The target, a HigA family addiction module antidote protein from Sulfurovum: MNKIEPIHAGEILLEEFMQPFKISQNALAKSLNVSPRRINEIVNRKRAITADTALRLSNFFGNSAEFWMNLQNKYELEMARDKLSKGIDKEVKLYPALLDGIYTQQLNY

The starting design, a 64-residue minibinder: MTLEELIAEVRAGRLQDLVTPEDILAMSADPANGDLVAELAIALTEVRREERRARGEPPDDEEQ

Co-folded model of the target and the binder:
């Protein structure tokens, strides 16, 4: 394989938090007041960590919701870059007239 | 050592055993560090995923 699949936020929830602290999926779902299916789908990479879930995780673990949202954001960008990087560069161009023309005129003032 | 340097060491396969689950929890409590701590957690998980793959698939190790 040429590529390693990006790390899903649920994989980090499972491996860096639930397993080391001995928290089962059912125990976590009960603590977060969400369905066990939501937790199962997140740790099995089938469901994103939403802002709602990030806030619940933050209240439970005591870490920031930003940490959880950053994990999900990094995963989504990596997945999108893997699929679309060459296409987006061809379809969307930098706005050179704004950066070159306007900025250069101000510097030559 | 900076957090960026620790991330690089972990990705190189060094120092990952020095980062405890309690360390990750404590570092991730500060929203200002959330981006770098997320990167560290990803790096740790990547290294541990690779270690599991190597243990479960010995012939892949022989090509290294």
């Amino acid at each position: 394989m040429n590529k390693i699949e990006p790390i899903h936020a649920g994989e980090i929830l499972l491996e860096e938090f639930m397993q080391p602290f001995k928290i089962s999926q059912n125990a976590l779902a009960k603590s977060l007041n969400v369905s066990p299916r939501r937790i199962n789908e997140i740790v099995n990479r089938k469901r994103a960590i939403t802002a709602d879930t990030a806030l619940r995780l933050s209240n439970f673990f005591g870490n920031s919701a930003e940490f959880w949202m950053n994990l999900q954001n990094k995963y989504e960008l990596e997945m999108a870059r893997d699929k679309l990087s060459k296409g987006i560069d061809k379809e969307v161009k930098l706005y050179p007239a704004l950066l070159d023309g306007i900025y250069t005129q101000q510097l030559n003032y | 050592m900076t957090l960026e340097e620790l991330i690089a060491e972990v990705r190189a396969g060094r120092l990952q055993d020095l980062v405890t689950p309690e360390d990750i929890l404590a570092m991730s409590a500060d929203p200002a560090n959330g981006d770098l701590v997320a990167e560290l957690a990803i790096a740790l998980t990547e290294v541990r995923r690779e270690e599991r793959r190597a243990r479960g698939e010995p012939p892949d190790d022989e090509e290294q």

The site is a hydrophobic patch formed by the target's I7, I12, F17, F21, F61, F67 and L71, edged by acidic E11, E15 and E16 and basic K74. The binder covers it with its second helix (positions 21 to 29 face the site) and its third (31 to 52). All structures and changes in binding described here are computed, and none has been confirmed by measurement.

The first mutant is A29R/D35F/A38F. Binder A29 grazes the target's G62, N63 and S64, D35 forms a salt bridge with target K74, and A38 nestles among target F67, N70, L71 and K74. Should the binder carry these substitutions, its affinity is predicted to fall. R29 hydrogen-bonds to the target's F61 backbone, but F35 loses the salt bridge and binder S28 loses its backbone bonds to target S64. F38 keeps alanine's neighbours, so its ring may be prying the surfaces apart.

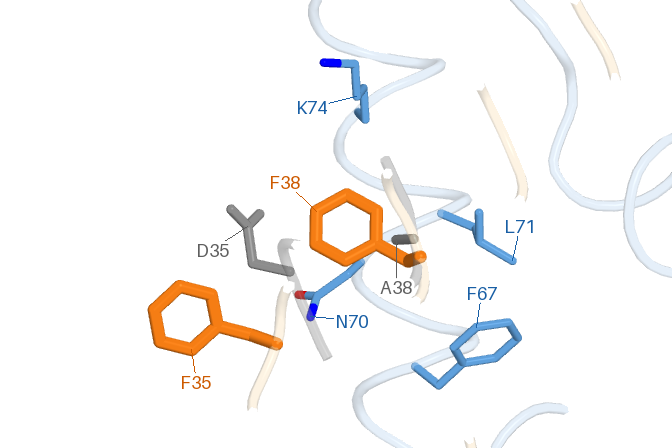
A38F and D35F beside target F67, N70, L71 and K74, with old side chains gray, new ones orange and target residues blue. In every panel, a dashed line is a polar contact in that particular model; some don't hold up in repeat predictions, and the text doesn't count them.

In G34A/E63L, the binder's G34 starts with a backbone hydrogen bond to target N70, while its E63 has no steady contact. With this pair, the binder ends up binding better in the model, and it becomes the best design so far. A34 trades the hydrogen bond for contact with target E66 and F67, and L63 stays unengaged. Alanine is the likelier contributor, since it adds packing and generally steadies a helix.

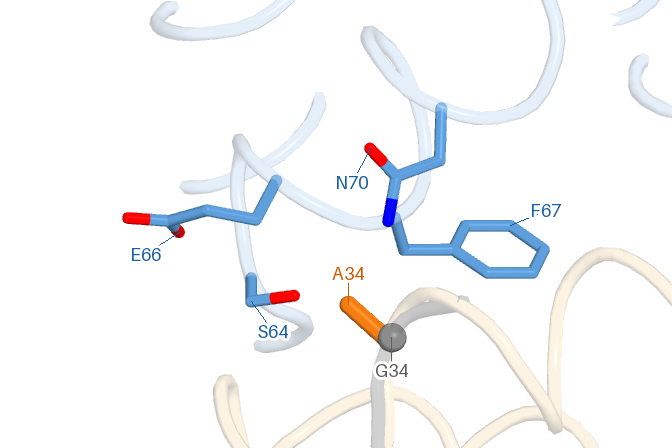
G34A near target S64, E66, F67 and N70.

L25F/A38G alters the binder's L25, which lies against target F17, F21, F61 and N63, and A38, in its niche by target F67 and L71. Predicted affinity is severely compromised. F25 keeps the aromatic neighbours but loses target N63, as does the hydrogen bond from binder S28. G38 hardly reaches the target. An oversized ring and an unfilled niche could both contribute.

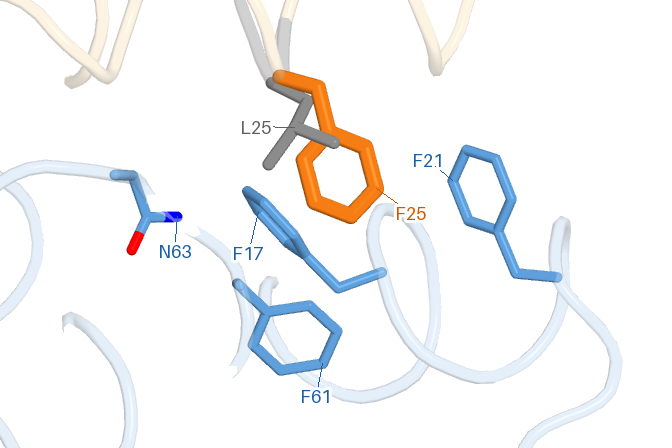
L25F among target F17, F21, F61 and N63.

Next is I24L/P31Y/I42Q. Binder I24 rests on target F17, P31 on target S64, and I42 on target I7, I12, L71 and K74. Carrying these substitutions, the binder forms a predicted interaction that about matches the best design so far, and they are not kept. L24 adds target E16, Y31 shifts to target E66, and Q42 retains only target I12 and K74. Either these positions are forgiving or gains offset losses.

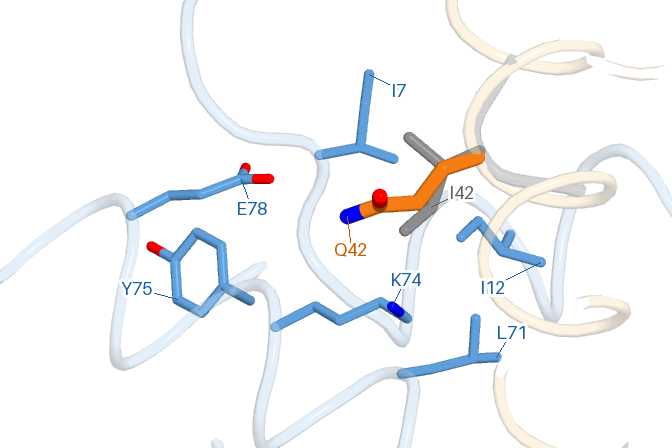
I42Q with target I7, I12, L71, K74, Y75 and E78.

D60I/Q64M changes the binder's tail, where D60 sits near the like-charged target E15 and Q64 brushes target N40 and N44. This mutant's modelled grip is no tighter or looser than before, so it is set aside. I60 now touches target E15 and M64 meets target L14. Contacts from a presumably flexible tail may be worth little.

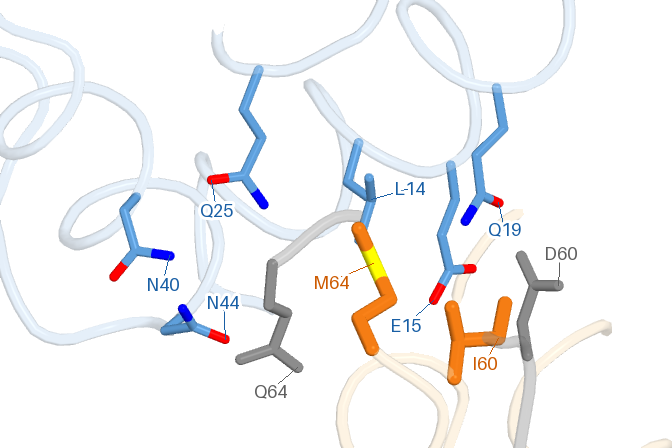
D60I and Q64M with target L14, E15, Q19, Q25, N40 and N44.

A38T/R49D replaces the alanine beside target F67 and L71, and an arginine that salt-bridges target E11 and hydrogen-bonds to the target's E5 backbone. As far as binding goes, the pair is predicted to be detrimental. T38 loses target F67 and K74, while D49 puts a negative charge beside target E11 and E15. Crowding and repulsion are both plausible causes.

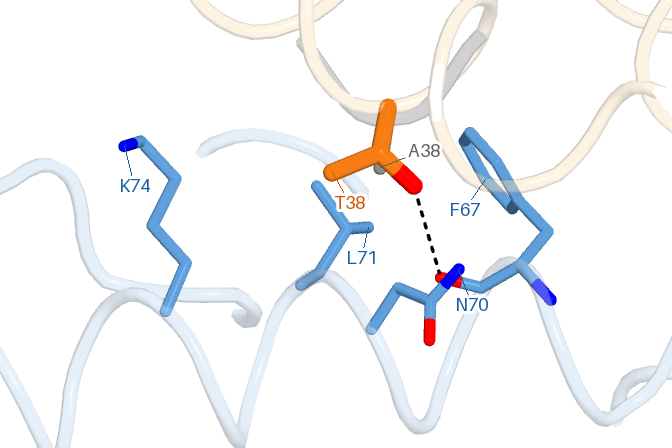
A38T facing target F67, N70, L71 and K74.

In A34S/A41V/L63D, binder A34 starts against target E66 and F67, A41 against target I12 and F67, and L63 without a steady partner. With these substitutions, affinity is expected to hold steady, and the best design so far stands. S34 keeps its neighbours and hydrogen-bonds to target N70, V41 keeps alanine's contacts, and D63 remains free. The leucine at 63 looks dispensable.

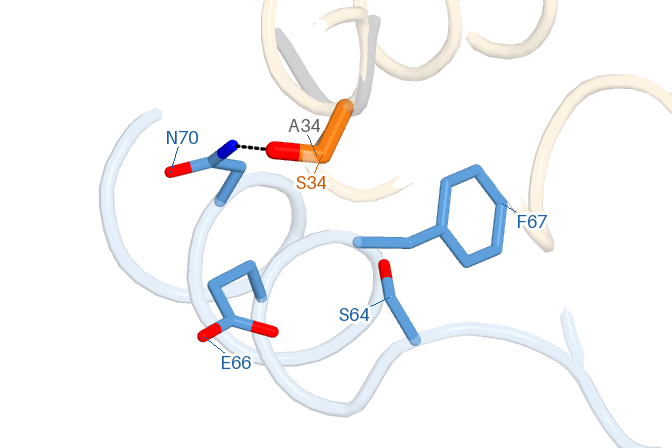
A34S beside target S64, E66, F67 and N70.

A29S/A38V/I42Q revisits the binder's A29, which skims the target's G62 to S64 loop, along with A38 and I42, which both touch target L71 and K74. Here the binder ends up binding far worse in the prediction. S29 hydrogen-bonds to the target's G62 backbone, and Q42 to target K74 while losing I7 and L71. V38 loses target K74, and binder D35's salt bridge goes too. Since I42Q was tolerated in other company, suspicion falls on the branched valine in a tight space.

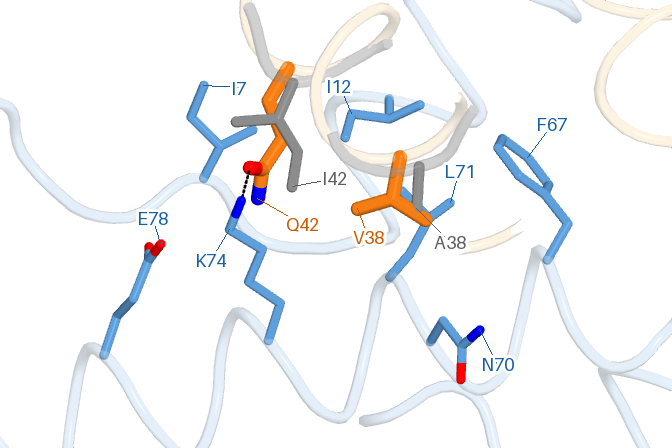
A38V and I42Q with target I7, I12, F67, N70, L71, K74 and E78.

P21L/A29K changes the binder proline resting on target P20 and F21, and the alanine at the edge of target N63. Computed affinity is compromised. L21 adds target F17, K29 makes only glancing contact, and binder E22 loses target F21. These small shifts don't clearly explain the decline.

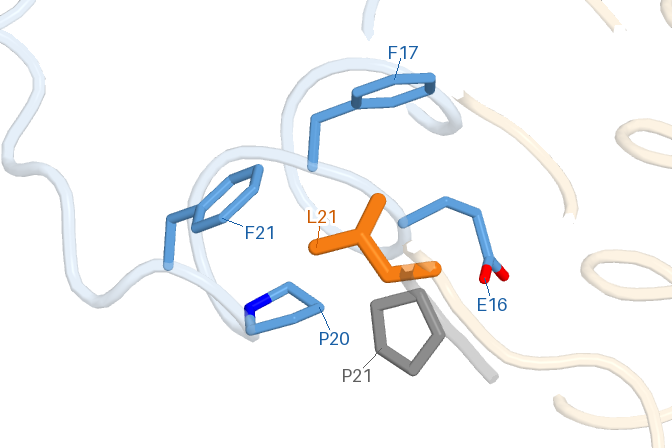
P21L near target E16, F17, P20 and F21.

I24V/L25Y/A41P alters binder I24 and L25, which share target F17, and A41, which touches target I12 and F67. The resulting interaction is predicted to be much weaker than that of the best design so far. V24 scarcely reaches the target, and Y25 hydrogen-bonds to the target's F61 backbone but loses N63. P41 keeps its neighbours, yet a mid-helix proline breaks backbone hydrogen bonding and may distort the helix. Any of them could be responsible.

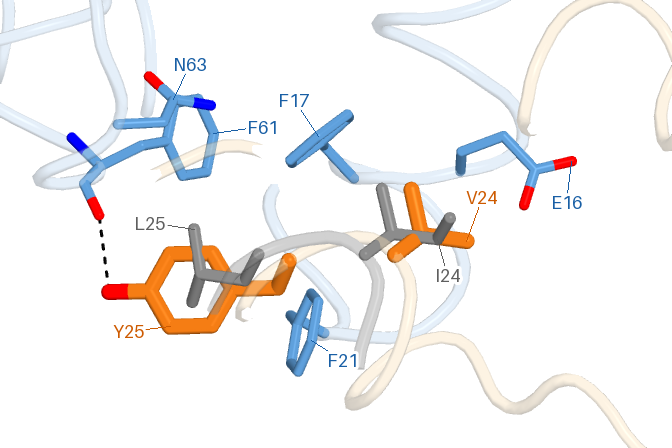
L25Y and I24V with target E16, F17, F21, F61 and N63.

A34G/T45S removes the methyl touching target E66 and F67, and trims binder T45, which contacts target I7 and hydrogen-bonds to target E16. The mutant's computed grip is looser than before. G34 regains its backbone bond to target N70, and S45 keeps target I7 but bonds to E15 instead. Lost packing and a less stable helix may add up.

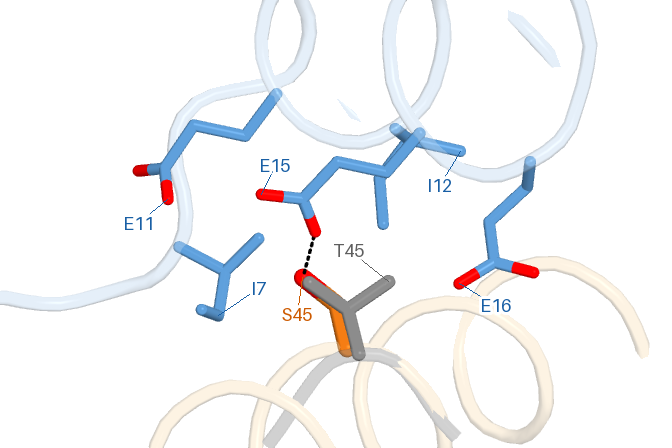
T45S near target I7, E11, I12, E15 and E16.

A34G/A41T/R49Q changes the binder's two alanines flanking target F67, plus the arginine paired with target E11. For predicted binding, the combination is neutral, and it is not adopted. G34 again bonds to target N70, T41 adds target E16, and Q49 hydrogen-bonds to target E11 and E15. These gains may offset the glycine, and position 49 apparently manages without a positive charge.

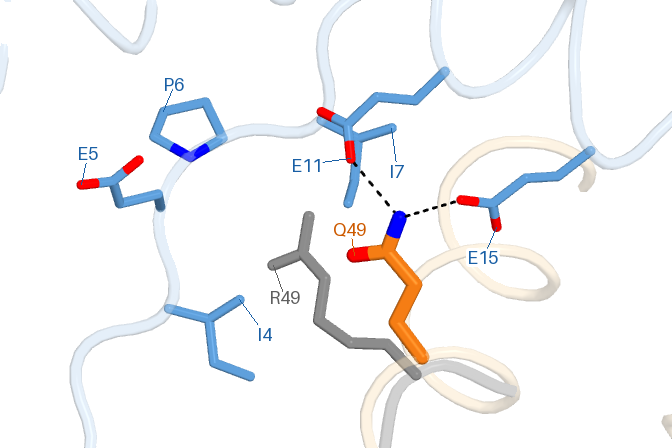
R49Q with target I4, E5, P6, I7, E11 and E15.

In S28T/T45Y, binder S28 starts out hydrogen-bonded to target N63 and S64 and touching F67, while T45 sits by target I7 and E16. Should the binder carry both substitutions, its affinity is expected to drop. T28 preserves serine's contacts. Y45 spreads across target I7, E11, I12 and E15, but binder A41 loses target I12, I42 loses target I7, and R49 loses its bond to the target's backbone. The ring probably displaces its neighbours.

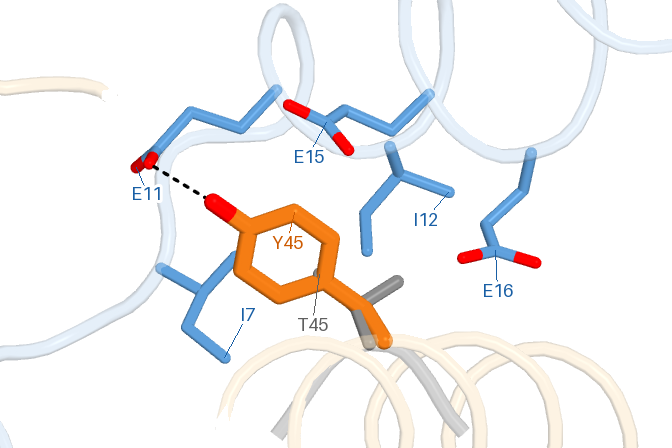
T45Y against target I7, E11, I12, E15 and E16.

P21F/R48H/R49Y replaces the proline on target P20 and F21, and the arginines that salt-bridge target E16 and E11. The modelled binder ends up binding about as well as before, so nothing is carried forward. Its new phenylalanine meets target E16 and F17, H48 hydrogen-bonds to target E16, and Y49 bonds to target E11 while leaning on I7 and E15. Hydrogen bonds and packing seem able to stand in for these salt bridges.

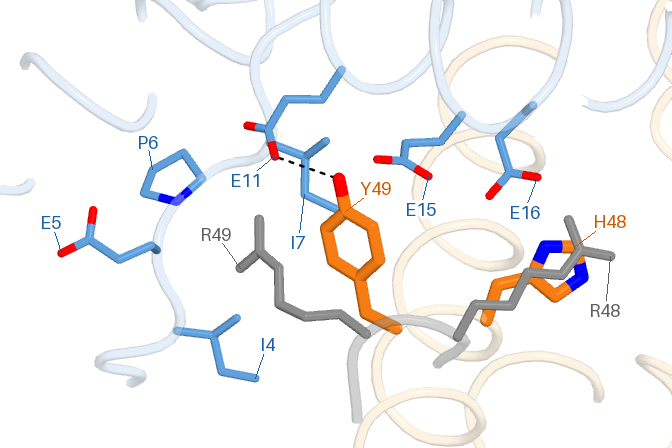
R49Y and R48H with target I4, E5, P6, I7, E11, E15 and E16.

In A26R/A29R/T45A, binder A26 has no steady contact, A29 skims the loop around target N63, and T45 touches target I7 and bonds to E16. Predicted affinity is improved, making this the best design so far. R26 stays unengaged, R29 settles against target N63, and A45 keeps target I7 without the hydrogen bond. Alanine may suit the helix better than threonine or serine, and the arginines may complement nearby acidic residues, though no substitution is isolated. A29R also appeared in the first mutant, which points to D35F or A38F as the problem there.

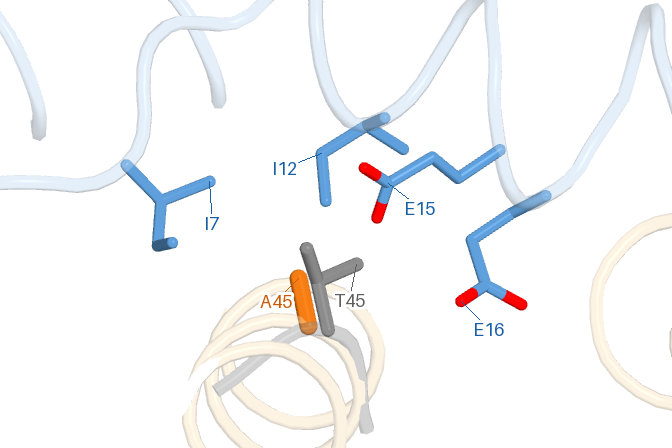
T45A beside target I7, I12, E15 and E16.

E39Y/E46R changes binder E39, salt-bridged to target K74, and E46, which touches target I7. Carrying the pair, the binder forms a computed interaction on a par with the best design so far, which stays in place. Y39 still touches target K74, and R46 keeps target I7 while pairing with target E78. One salt bridge is lost and another gained, perhaps an even trade.

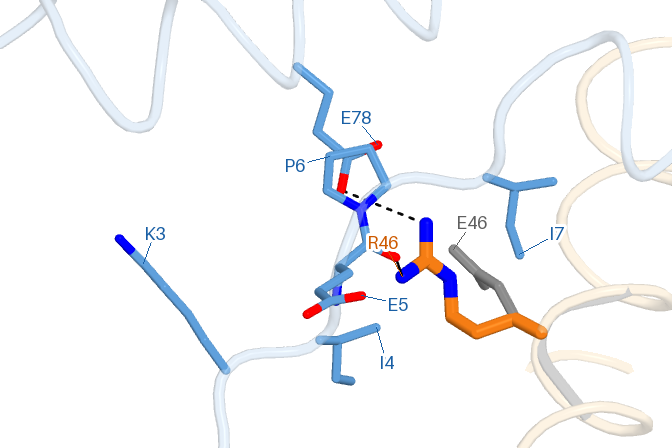
E46R with target K3, I4, E5, P6, I7 and E78.

E50A/E51M/D61S removes three acidic binder side chains, none in steady contact with the target. The predicted grip is essentially unchanged, and the substitutions are dropped. The replacements make no steady contact either, suggesting that shedding negative charge away from the interface achieves little.

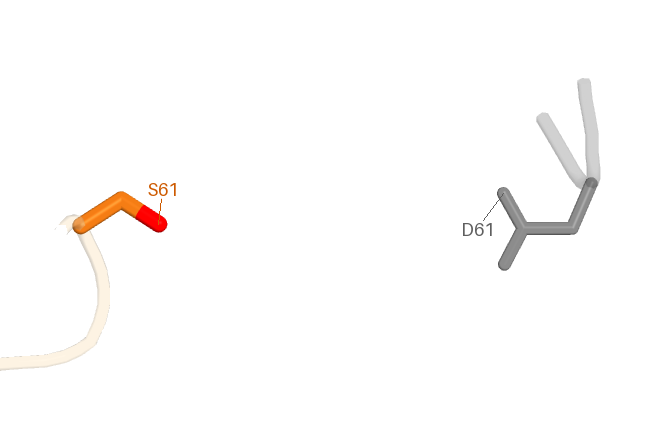
D61S, with the old binder laid onto the new pose and no target residue close enough to draw.

L25F/R29Y changes the binder leucine among target F17, F21, F61 and N63, and the arginine resting on that same N63. As far as predicted binding goes, the pair is highly detrimental. F25 again loses target N63, Y29 touches target G62 and N63, and binder E22 loses target F21. Every mutant with a ring at 25 fares far worse in the model, suggesting a shape that suits leucine, though each carries other substitutions.

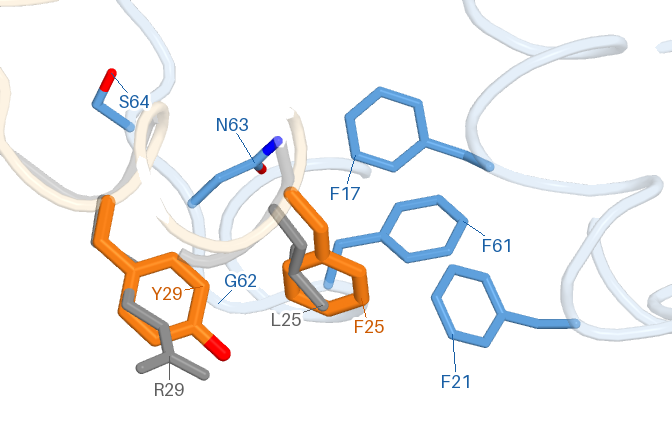
L25F and R29Y with target F17, F21, F61, G62, N63 and S64.

The best design overall is A26R/A29R/G34A/T45A/E63L, predicted to bind far better than the start, with a confidently modelled interface: MTLEELIAEVRAGRLQDLVTPEDILRMSRDPANADLVAELAIALAEVRREERRARGEPPDDELQ

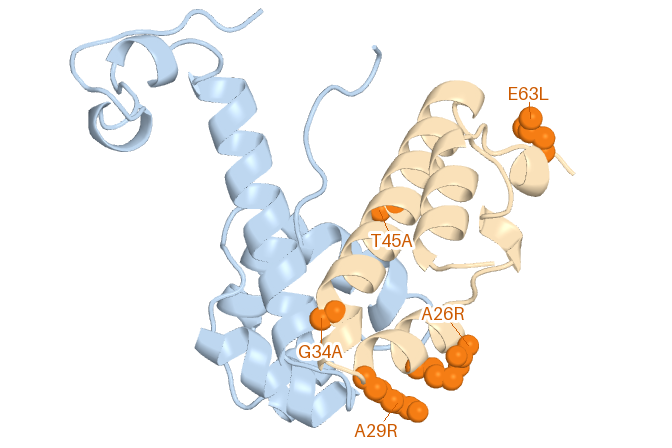
The final complex, with the target pale blue, the binder pale orange and side chains that differ from the start as orange spheres.

For this target, the predictions favor small side chains along the binder's third helix: alanine at 38 against target F67 and L71, at 34 by target E66 and F67, and at 45 over target I7. Binder position 41 also accepts valine or threonine. On the second helix, they favor leucine at 25 in the target's phenylalanine cluster, S28 bonded to target N63 and S64, and possibly arginine at 29. Around the rim, binder D35 and E39 pair with target K74, while arginines or other hydrogen-bond donors at 48 and 49 suit the target's glutamates. The tail seems to matter little. Bearing in mind that substitutions always came in groups, the predictions argue against rings at binder positions 25 and 45, anything larger or smaller than alanine at 38, proline at 41, and an acid at 49.